# Fitting an antibody to the loops and helices of a LacI family regulator

How does an antibody hold a surface where oily side chains, exposed backbone and flexible arginines sit side by side? Hydrocarbon favors burial, while polar groups need partners to replace the water they lose. That was the problem posed by this LacI family transcriptional regulator from Hoeflea, whose sequence here may be a single domain.

Target: MVSWLELLRAEVAKANVTQVADAIGYARTSVSLALNGKYCGSTDNLAAAVLRTYSDRVACPFLGSPLTRTDCEDYRRQAIPQSNAQALRHWRACRSCVHNLAGSPSAGGPKDA

Starting antibody Fv: VH: QVQLVQSGAEVKKPGASVKVSCKASGYFITDDAIHWVRQAPGQGLEWIGKIFPLFDETHFNQKFEDRATLTVDRSTSTVYMELSSLRSEDTAVYYCAKNKYLSLDYWGQGTTVTVSS VL: DIQMTQSPSSLSASVGDRVTITCRTSGNIDYGLAWYQQKPGKAPKLLIYNTDELADAVPSRFSGSGSGTDYTLTISSLQPEDFATYYCQHSDLYSWTFGGGTKVEIK

Predicted structure:
């Protein structure tokens, strides 16, 4: 299980402090202070925001990488792709995926560890 | 640039365990699954399993489920494969590889594990 | 369980030849196929993913095609650096399998 601070650092490195701060609903300065170990007071609310924004993800077996639940739902719900073979294969994968099958309610379970 | 660097060769006796490391750089290890694949001398490629480092979630070839363990140390960007109850037929080169869709786009240099009595 | 049979298991060819390697599956596959090149003492290198898409920095003389149960890797004009063993690979999302390999040798 990755910590909230590890997750924050990874997301900032992939984007930037401003974009991540906007995504989690915090000031850029607050995020910067947390990354540098200078955040004053309790980090509980900041940690909760980071986890709420970035830990609600599933392991996509087709992509081999994490997806947000929203992106996963978007892939599952799209109309059958007509012009992109990779998109069509992803669409097909979602038809039988554990994250789509009602008989597999624990498909996203590893995130609870 | 993506790079996977594995630990050095191992010589083991039957019944022992081996733990091989795979250190990732050039990307964030939590972004993609890491697979383990082995190749016995003169043989083809055999998939062992994969780990999603963000979740510590693992999936294995049924052949190895009882003996293989995959773990990650995210602070060092390193994935580990441990294979227990070694037999002579486990002698192989062991590779880690990065997931890209339903393929493996970057591979470690390989780690030779020799199991002999 | 989808099984894959590569053919031929080995072949001899000359520089400049067109080489075709086949991977046949025991049932239809829905998610495409990947191809790898491996030289002695080296790790495999991804050539083709999603059946027909070239991996980064792979020369355009390599191409992939196929559907259903029949998939091919083609090298349009064999070069000295292409003498290697080639593997196909499939996944049903959870299980990953490789073909038995095809060794391409100099004639």
């Amino acid at each position: 299980m990755v910590s909230w601070l590890e997750l924050l650092r990874a997301e900032v490195a992939k984007a930037n402090v401003t974009q991540v701060a906007d995504a989690i609903g915090y000031a850029r300065t607050s995020v910067s202070l947390a990354l540098n170990g200078k955040y004053c007071g309790s980090t509980d609310n900041l940690a909760a925001a980071v986890l709420r924004t970035y830990s609600d993800r599933v392991a996509c077996p087709f992509l081999g990488s994490p997806l947000t639940r929203t992106d996963c739902e978007d892939y599952r719900r799209q109309a059958i792709p007509q012009s992109n073979a990779q998109a069509l294969r992803h669409w097909r994968a979602c038809r039988s995926c554990v994250h789509n099958l009602a008989g597999s309610p624990s498909a996203g379970g590893p995130k609870d560890a | 640039q993506v790079q996977l660097v594995q630990s050095g060769a191992e010589v083991k006796k039957p019944g022992a365990s081996v733990k091989v490391s795979c250190k990732a750089s050039g990307y964030f290890i939590t972004d993609d699954a890491i697979h383990w694949v082995r190749q016995a001398p003169g043989q083809g490629l055999e998939w062992i399993g994969k780990i999603f480092p963000l979740f510590d979630e693992t999936h294995f070839n049924q052949k190895f489920e009882d003996r293989a363990t995959l773990t990650v140390d995210r602070s060092t960007s390193t994935v580990y494969m441990e294979l227990s109850s070694l037999r002579s037929e486990d002698t192989a080169v062991y590779y880690c590889a990065k997931n890209k869709y339903l393929s493996l786009d970057y591979w470690g240099q390989g780690t030779t594990v020799t199991v002999s009595s | 369980d989808i099984q894959m049979t590569q053919s031929p298991s080995s072949l001899s060819a000359s520089v400049g030849d067109r080489v075709t390697i086949t991977c046949r599956t025991s049932g239809n596959i829905d998610y495409g196929l990947a191809w790898y090149q491996q030289k002695p003492g080296k790790a495999p290198k991804l050539l083709i993913y999603n059946t027909d898409e070239l991996a980064d920095a792979v020369p355009s003389r390599f191409s992939g095609s196929g559907s259903g149960t029949d998939y091919t890797l083609t090298i349009s004009s064999l070069q000295p650096e292409d003498f290697a063993t080639y593997y196909c690979q499939h996944s049903d999302l959870y299980s990953w399998t490789f073909g038995g390999g095809t060794k391409v040798e100099i004639k």

Every structure and binding effect below came from computation, with nothing measured. H: and L: mark the antibody's heavy and light chains, numbered sequentially along each, and unprefixed residues belong to the target.

## CDR1 and the heavy-chain CDR3

The first candidate took on isoleucine in place of H:Thr30 and aspartate in place of L:Gly32, and its predicted engagement was preserved. The isoleucine settled against Ala10, which threonine had only grazed, while the aspartate stayed at the fringe of Arg89. Elsewhere, contacts came and went, including a lost salt bridge from H:Arg74 to Glu6. Neither mutation was kept.

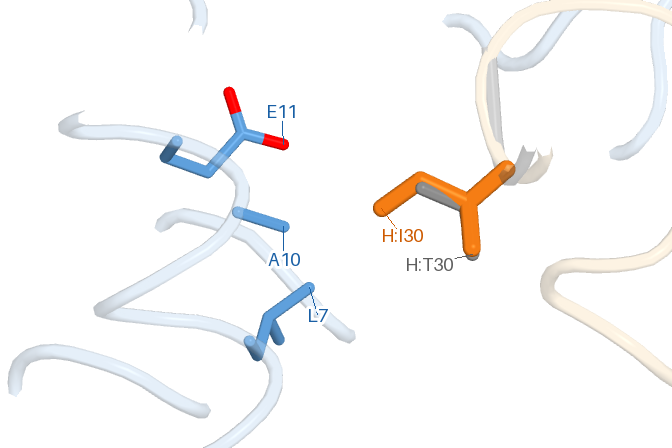
Isoleucine in place of H:Thr30 near Leu7, Ala10 and Glu11, with the old side chain gray, the new one orange and the target's residues blue. In every panel, a dashed line is a polar contact in that particular model; the discussion ignores those that don't recur across predictions.

Histidine in place of H:Asp32, with isoleucine in place of H:Leu102, was predicted to enhance affinity. Position 32 still only brushed Gly64 and Ser65, and position 102 still leaned on Phe62. L:Tyr31 also reached Phe62, while L:Tyr94 let go of Val98. These contacts left the gain largely unexplained, but the pair became the running best.

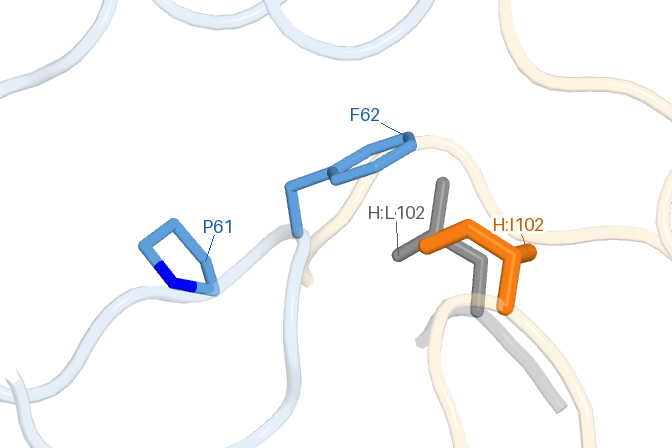
Isoleucine in place of H:Leu102, beside Pro61 and Phe62.

By the model's account, valine in place of H:Phe28 and asparagine in place of H:Ala33 likely left binding unchanged. Valine gave up the ring's contact with Ala13 and Lys14. Asparagine added some packing against Gly64 and retained the backbone hydrogen bond to it, which needs no particular side chain. The running best stood.

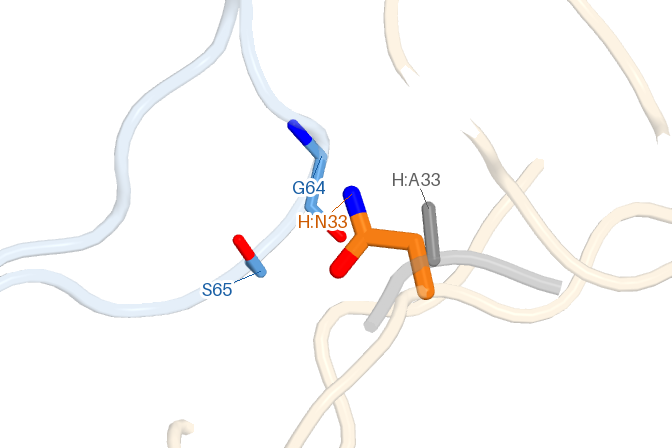
Asparagine in place of H:Ala33, beside Gly64 and Ser65.

Next came tyrosine in place of H:Asn99 and valine in place of H:Ile102, with modelled binding on par with the running best. Where asparagine had rested on Gly64, tyrosine also covered Phe62 and Leu63 and hydrogen-bonded to the backbone of Pro61 and Phe62. Valine stayed on Phe62. H:Tyr101 lost its hold on Leu63, perhaps cancelling the gains, and the pair was dropped.

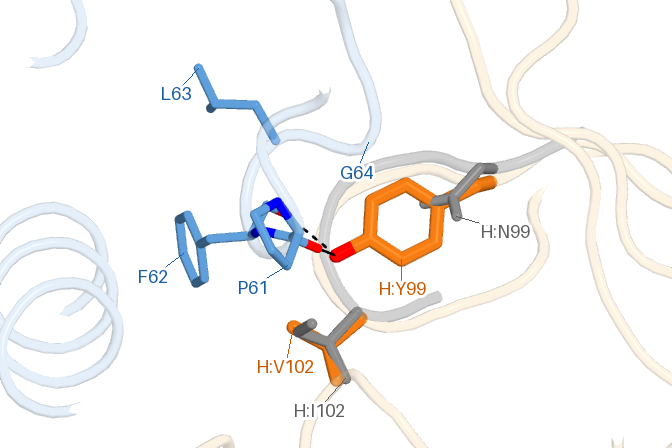
Tyrosine in place of H:Asn99 and valine in place of H:Ile102, along Pro61, Phe62, Leu63 and Gly64.

With histidine in place of H:Tyr101 and tyrosine in place of H:Ile102, predicted engagement was impaired. Histidine kept the hydrogen bonds to Leu63 and Gln86 but no longer lay against Gln86. The new tyrosine met Phe62, while L:Tyr31 lost it, so the larger ring may have crowded a shared spot. Both were discarded.

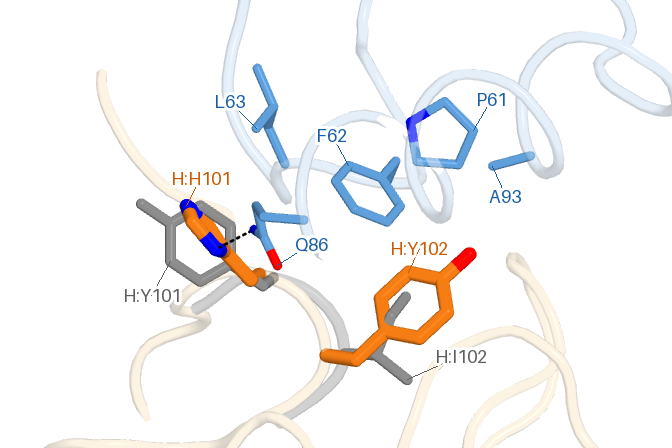
Histidine in place of H:Tyr101 and tyrosine in place of H:Ile102, with Pro61, Phe62, Leu63, Gln86 and Ala93.

The candidate with leucine in place of H:Asn99 and tryptophan in place of L:Asp30 was computed to lower affinity and was set aside. Leucine sat on Gly64 as asparagine had. Tryptophan lay against Arg92, which aspartate had only skirted, but removed a negative charge near two arginines. That, or H:Ile102 slipping off Phe62, could have been the cost.

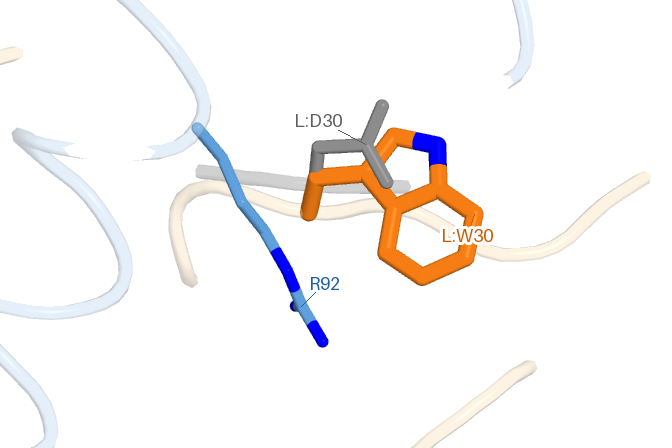
Tryptophan in place of L:Asp30, next to Arg92.

According to the model, isoleucine in place of H:Tyr101 and glutamine in place of L:Asn50 likely enhanced binding. Isoleucine gave up tyrosine's hydrogen bonds but nestled among Phe62, Leu63 and Gln86, suggesting that nonpolar fit could suffice there. The longer glutamine traded a hydrogen bond to Gln86 for another to Arg89, and L:Asp30 engaged Arg92. Both mutations joined the running best.

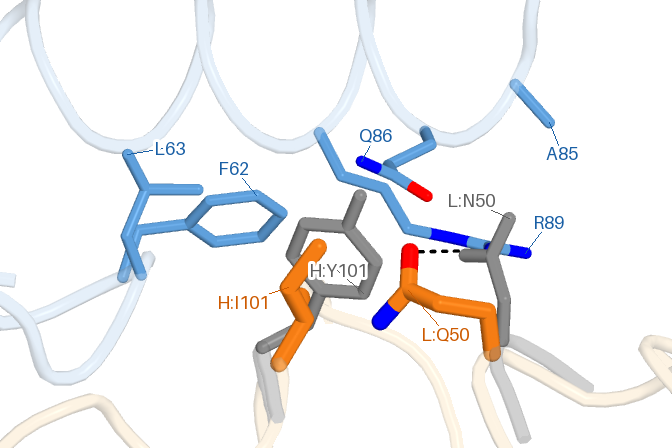
Isoleucine in place of H:Tyr101 and glutamine in place of L:Asn50, among Phe62, Leu63, Ala85, Gln86 and Arg89.

For tyrosine in place of H:Asp31 with lysine in place of H:Asn99, predicted binding was far weaker than that of the running best. The model could not place this candidate reliably, so its contacts were unknown. Losing the aspartate's salt bridge to Lys14, or pushing a charge against Gly64, might have been responsible. Neither mutation survived.

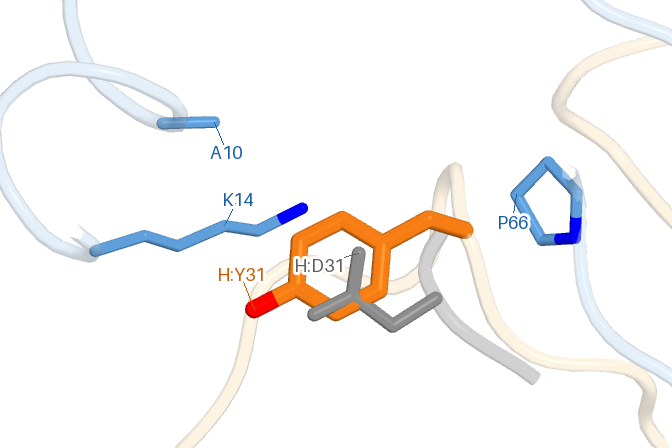
Tyrosine in place of H:Asp31 near Ala10, Lys14 and Pro66, with the variant laid onto the earlier design's pose.

## The heavy-chain CDR2 and its surroundings

One candidate combined threonine in place of H:Phe28, leucine in place of H:Asp56, tyrosine in place of H:Glu57 and leucine in place of L:Ser95, and its predicted engagement was enhanced. H:Leu56 swapped a hydrogen bond to the Met1 backbone for packing against Asn45 and Ala48. H:Tyr57 covered Arg52 and Ala59, where glutamate had hardly reached Ala59, and H:Leu54 and H:Phe55 gained Leu51.

Shedding two acids plausibly let the loop lie closer to this helix. H:Thr28 lost Ala13 and Lys14, and position 95 remained out of steady contact. All four were carried forward.

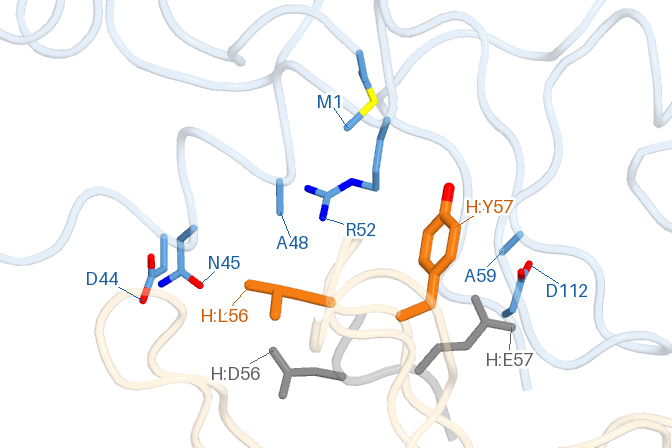
Tyrosine in place of H:Glu57 and leucine in place of H:Asp56, with Met1, Asp44, Asn45, Ala48, Arg52, Ala59 and Asp112.

Phenylalanine in place of H:Ile29 and leucine in place of H:Phe52 together were predicted to raise affinity. Position 29 had no lasting target contact either way. Leucine kept Ala59 but relinquished Cys60, Gly64 and Ser65, while H:Leu54 reached Arg57 and H:Arg74 formed a salt bridge with Asp44. The loop may have reseated itself, and this became the running best.

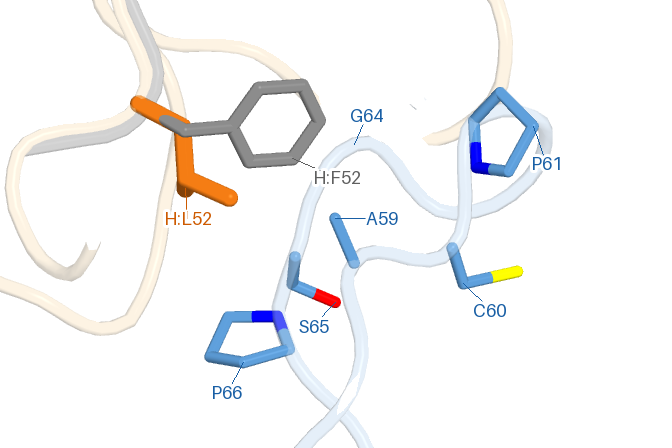
Leucine in place of H:Phe52, beside Ala59, Cys60, Pro61, Gly64, Ser65 and Pro66.

## The light chain and the target's tail

The model indicated that leucine in place of L:Thr51 and phenylalanine in place of L:Tyr94 likely diminished binding. Each removed a hydroxyl. Leucine touched Arg89 without threonine's hydrogen bond, and phenylalanine kept Pro61 but lost Ala113. Either could have mattered, and both were rejected.

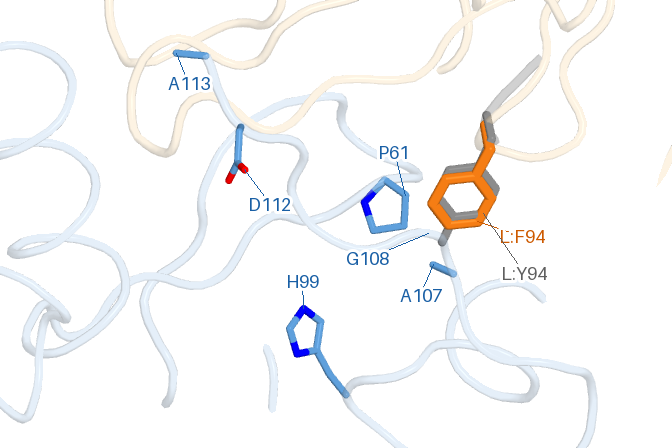
Phenylalanine in place of L:Tyr94, with Pro61, His99, Ala107, Gly108, Asp112 and Ala113.

With glycine in place of H:His59 and asparagine in place of L:Tyr49, modelled binding was weaker than that of the running best, which stayed. Glycine abandoned Asp112, and asparagine lost a faint contact with Gln86. L:Gln50 and L:Thr51 each lost a hydrogen bond to Arg89, hinting that the tyrosine had braced its neighbors.

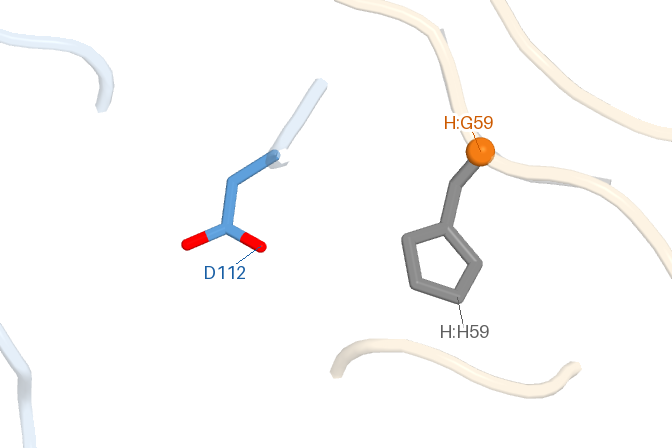
Glycine in place of H:His59, near Asp112.

## Across both chains

When the binder took on leucine in place of H:Tyr57, leucine in place of H:Ile102, asparagine in place of L:Gln50 and serine in place of L:Leu95, predicted engagement was severely impaired. The pose shifted. H:Leu57 lost the ring's hold on Arg52, Ala59 and Asp112, and H:Phe55 also left Arg52. L:Asn50 kept only its backbone hydrogen bond to Arg89, while position 102 stayed on Phe62 and position 95 stayed clear. None was kept.

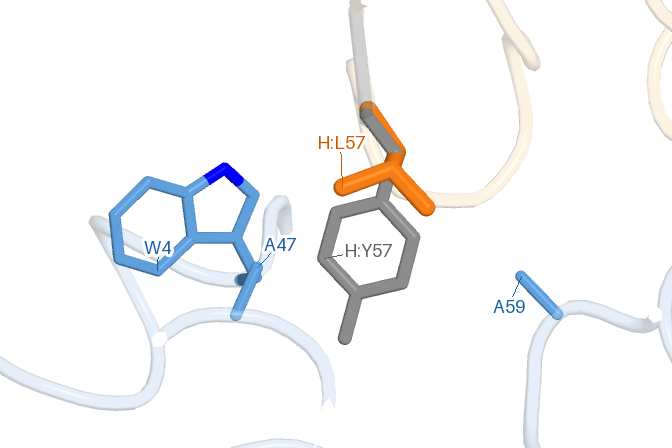
Leucine in place of H:Tyr57 near Trp4, Ala47 and Ala59, with the old binder laid onto the new pose.

Glutamate in place of H:Tyr57, with aspartate in place of L:Tyr31, was computed to lower affinity sharply and was discarded. Glutamate merely skimmed Ala59. Aspartate hardly reached Phe62 and Arg89, where tyrosine had spanned both plus Arg92 and Ala93. Although L:Asp30 gained a salt bridge to Arg92, charge apparently could not replace the rings' broad surfaces.

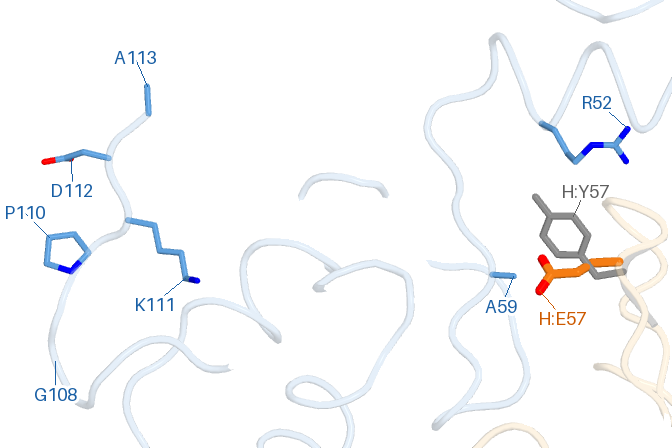
Glutamate in place of H:Tyr57, with Arg52, Ala59, Gly108 and Pro110 through Ala113.

In the model, methionine in place of H:Leu52 and valine in place of L:Thr51 likely had no net effect on binding. Methionine exchanged Ala59 for Ser65 and Pro66. Valine touched Arg89 without a hydrogen bond, suggesting that threonine's hydroxyl was dispensable in this pairing. The running best was unchanged.

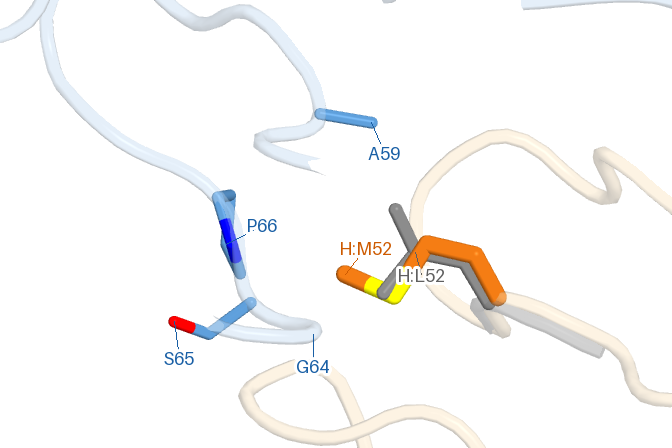
Methionine in place of H:Leu52, beside Ala59, Gly64, Ser65 and Pro66.

## What this target wants

The best design overall was the candidate that introduced H:Phe29 and H:Leu52. It had a confidently modelled interface and far better predicted binding than the start.

Final design: VH: QVQLVQSGAEVKKPGASVKVSCKASGYTFTDHAIHWVRQAPGQGLEWIGKILPLFLYTHFNQKFEDRATLTVDRSTSTVYMELSSLRSEDTAVYYCAKNKIISLDYWGQGTTVTVSS VL: DIQMTQSPSSLSASVGDRVTITCRTSGNIDYGLAWYQQKPGKAPKLLIYQTDELADAVPSRFSGSGSGTDYTLTISSLQPEDFATYYCQHSDLYLWTFGGGTKVEIK

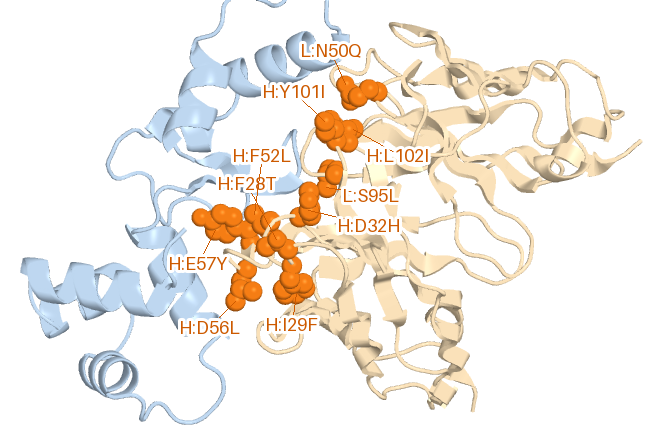
The whole final complex, with the target pale blue, the binder pale orange and side chains that differ from the start as orange spheres.

Mutations always came in groups, so preferences at single positions remained inferences. The predictions favored a nonpolar heavy-chain CDR2, with H:Leu52, H:Leu54, H:Phe55 and H:Leu56 covering the surface from Asn45 to Ala59, and an aromatic H:Tyr57 over Arg52. Around Phe62 they favored compact, branched H:Ile101 and H:Ile102, alongside L:Leu93 and the ring of L:Tyr31.

Polar groups fitted where they had partners: L:Gln50 at Arg89, L:Asp30 at Arg92, H:Arg74 at Asp44 and the H:Ala33 backbone at Gly64. The predictions argued against candidates that stripped the rings from H:Tyr57 and L:Tyr31, trimmed H:His59 and L:Tyr49, or put tyrosine at H:102 or lysine at H:99. Extra contacts alone did not guarantee better predicted binding.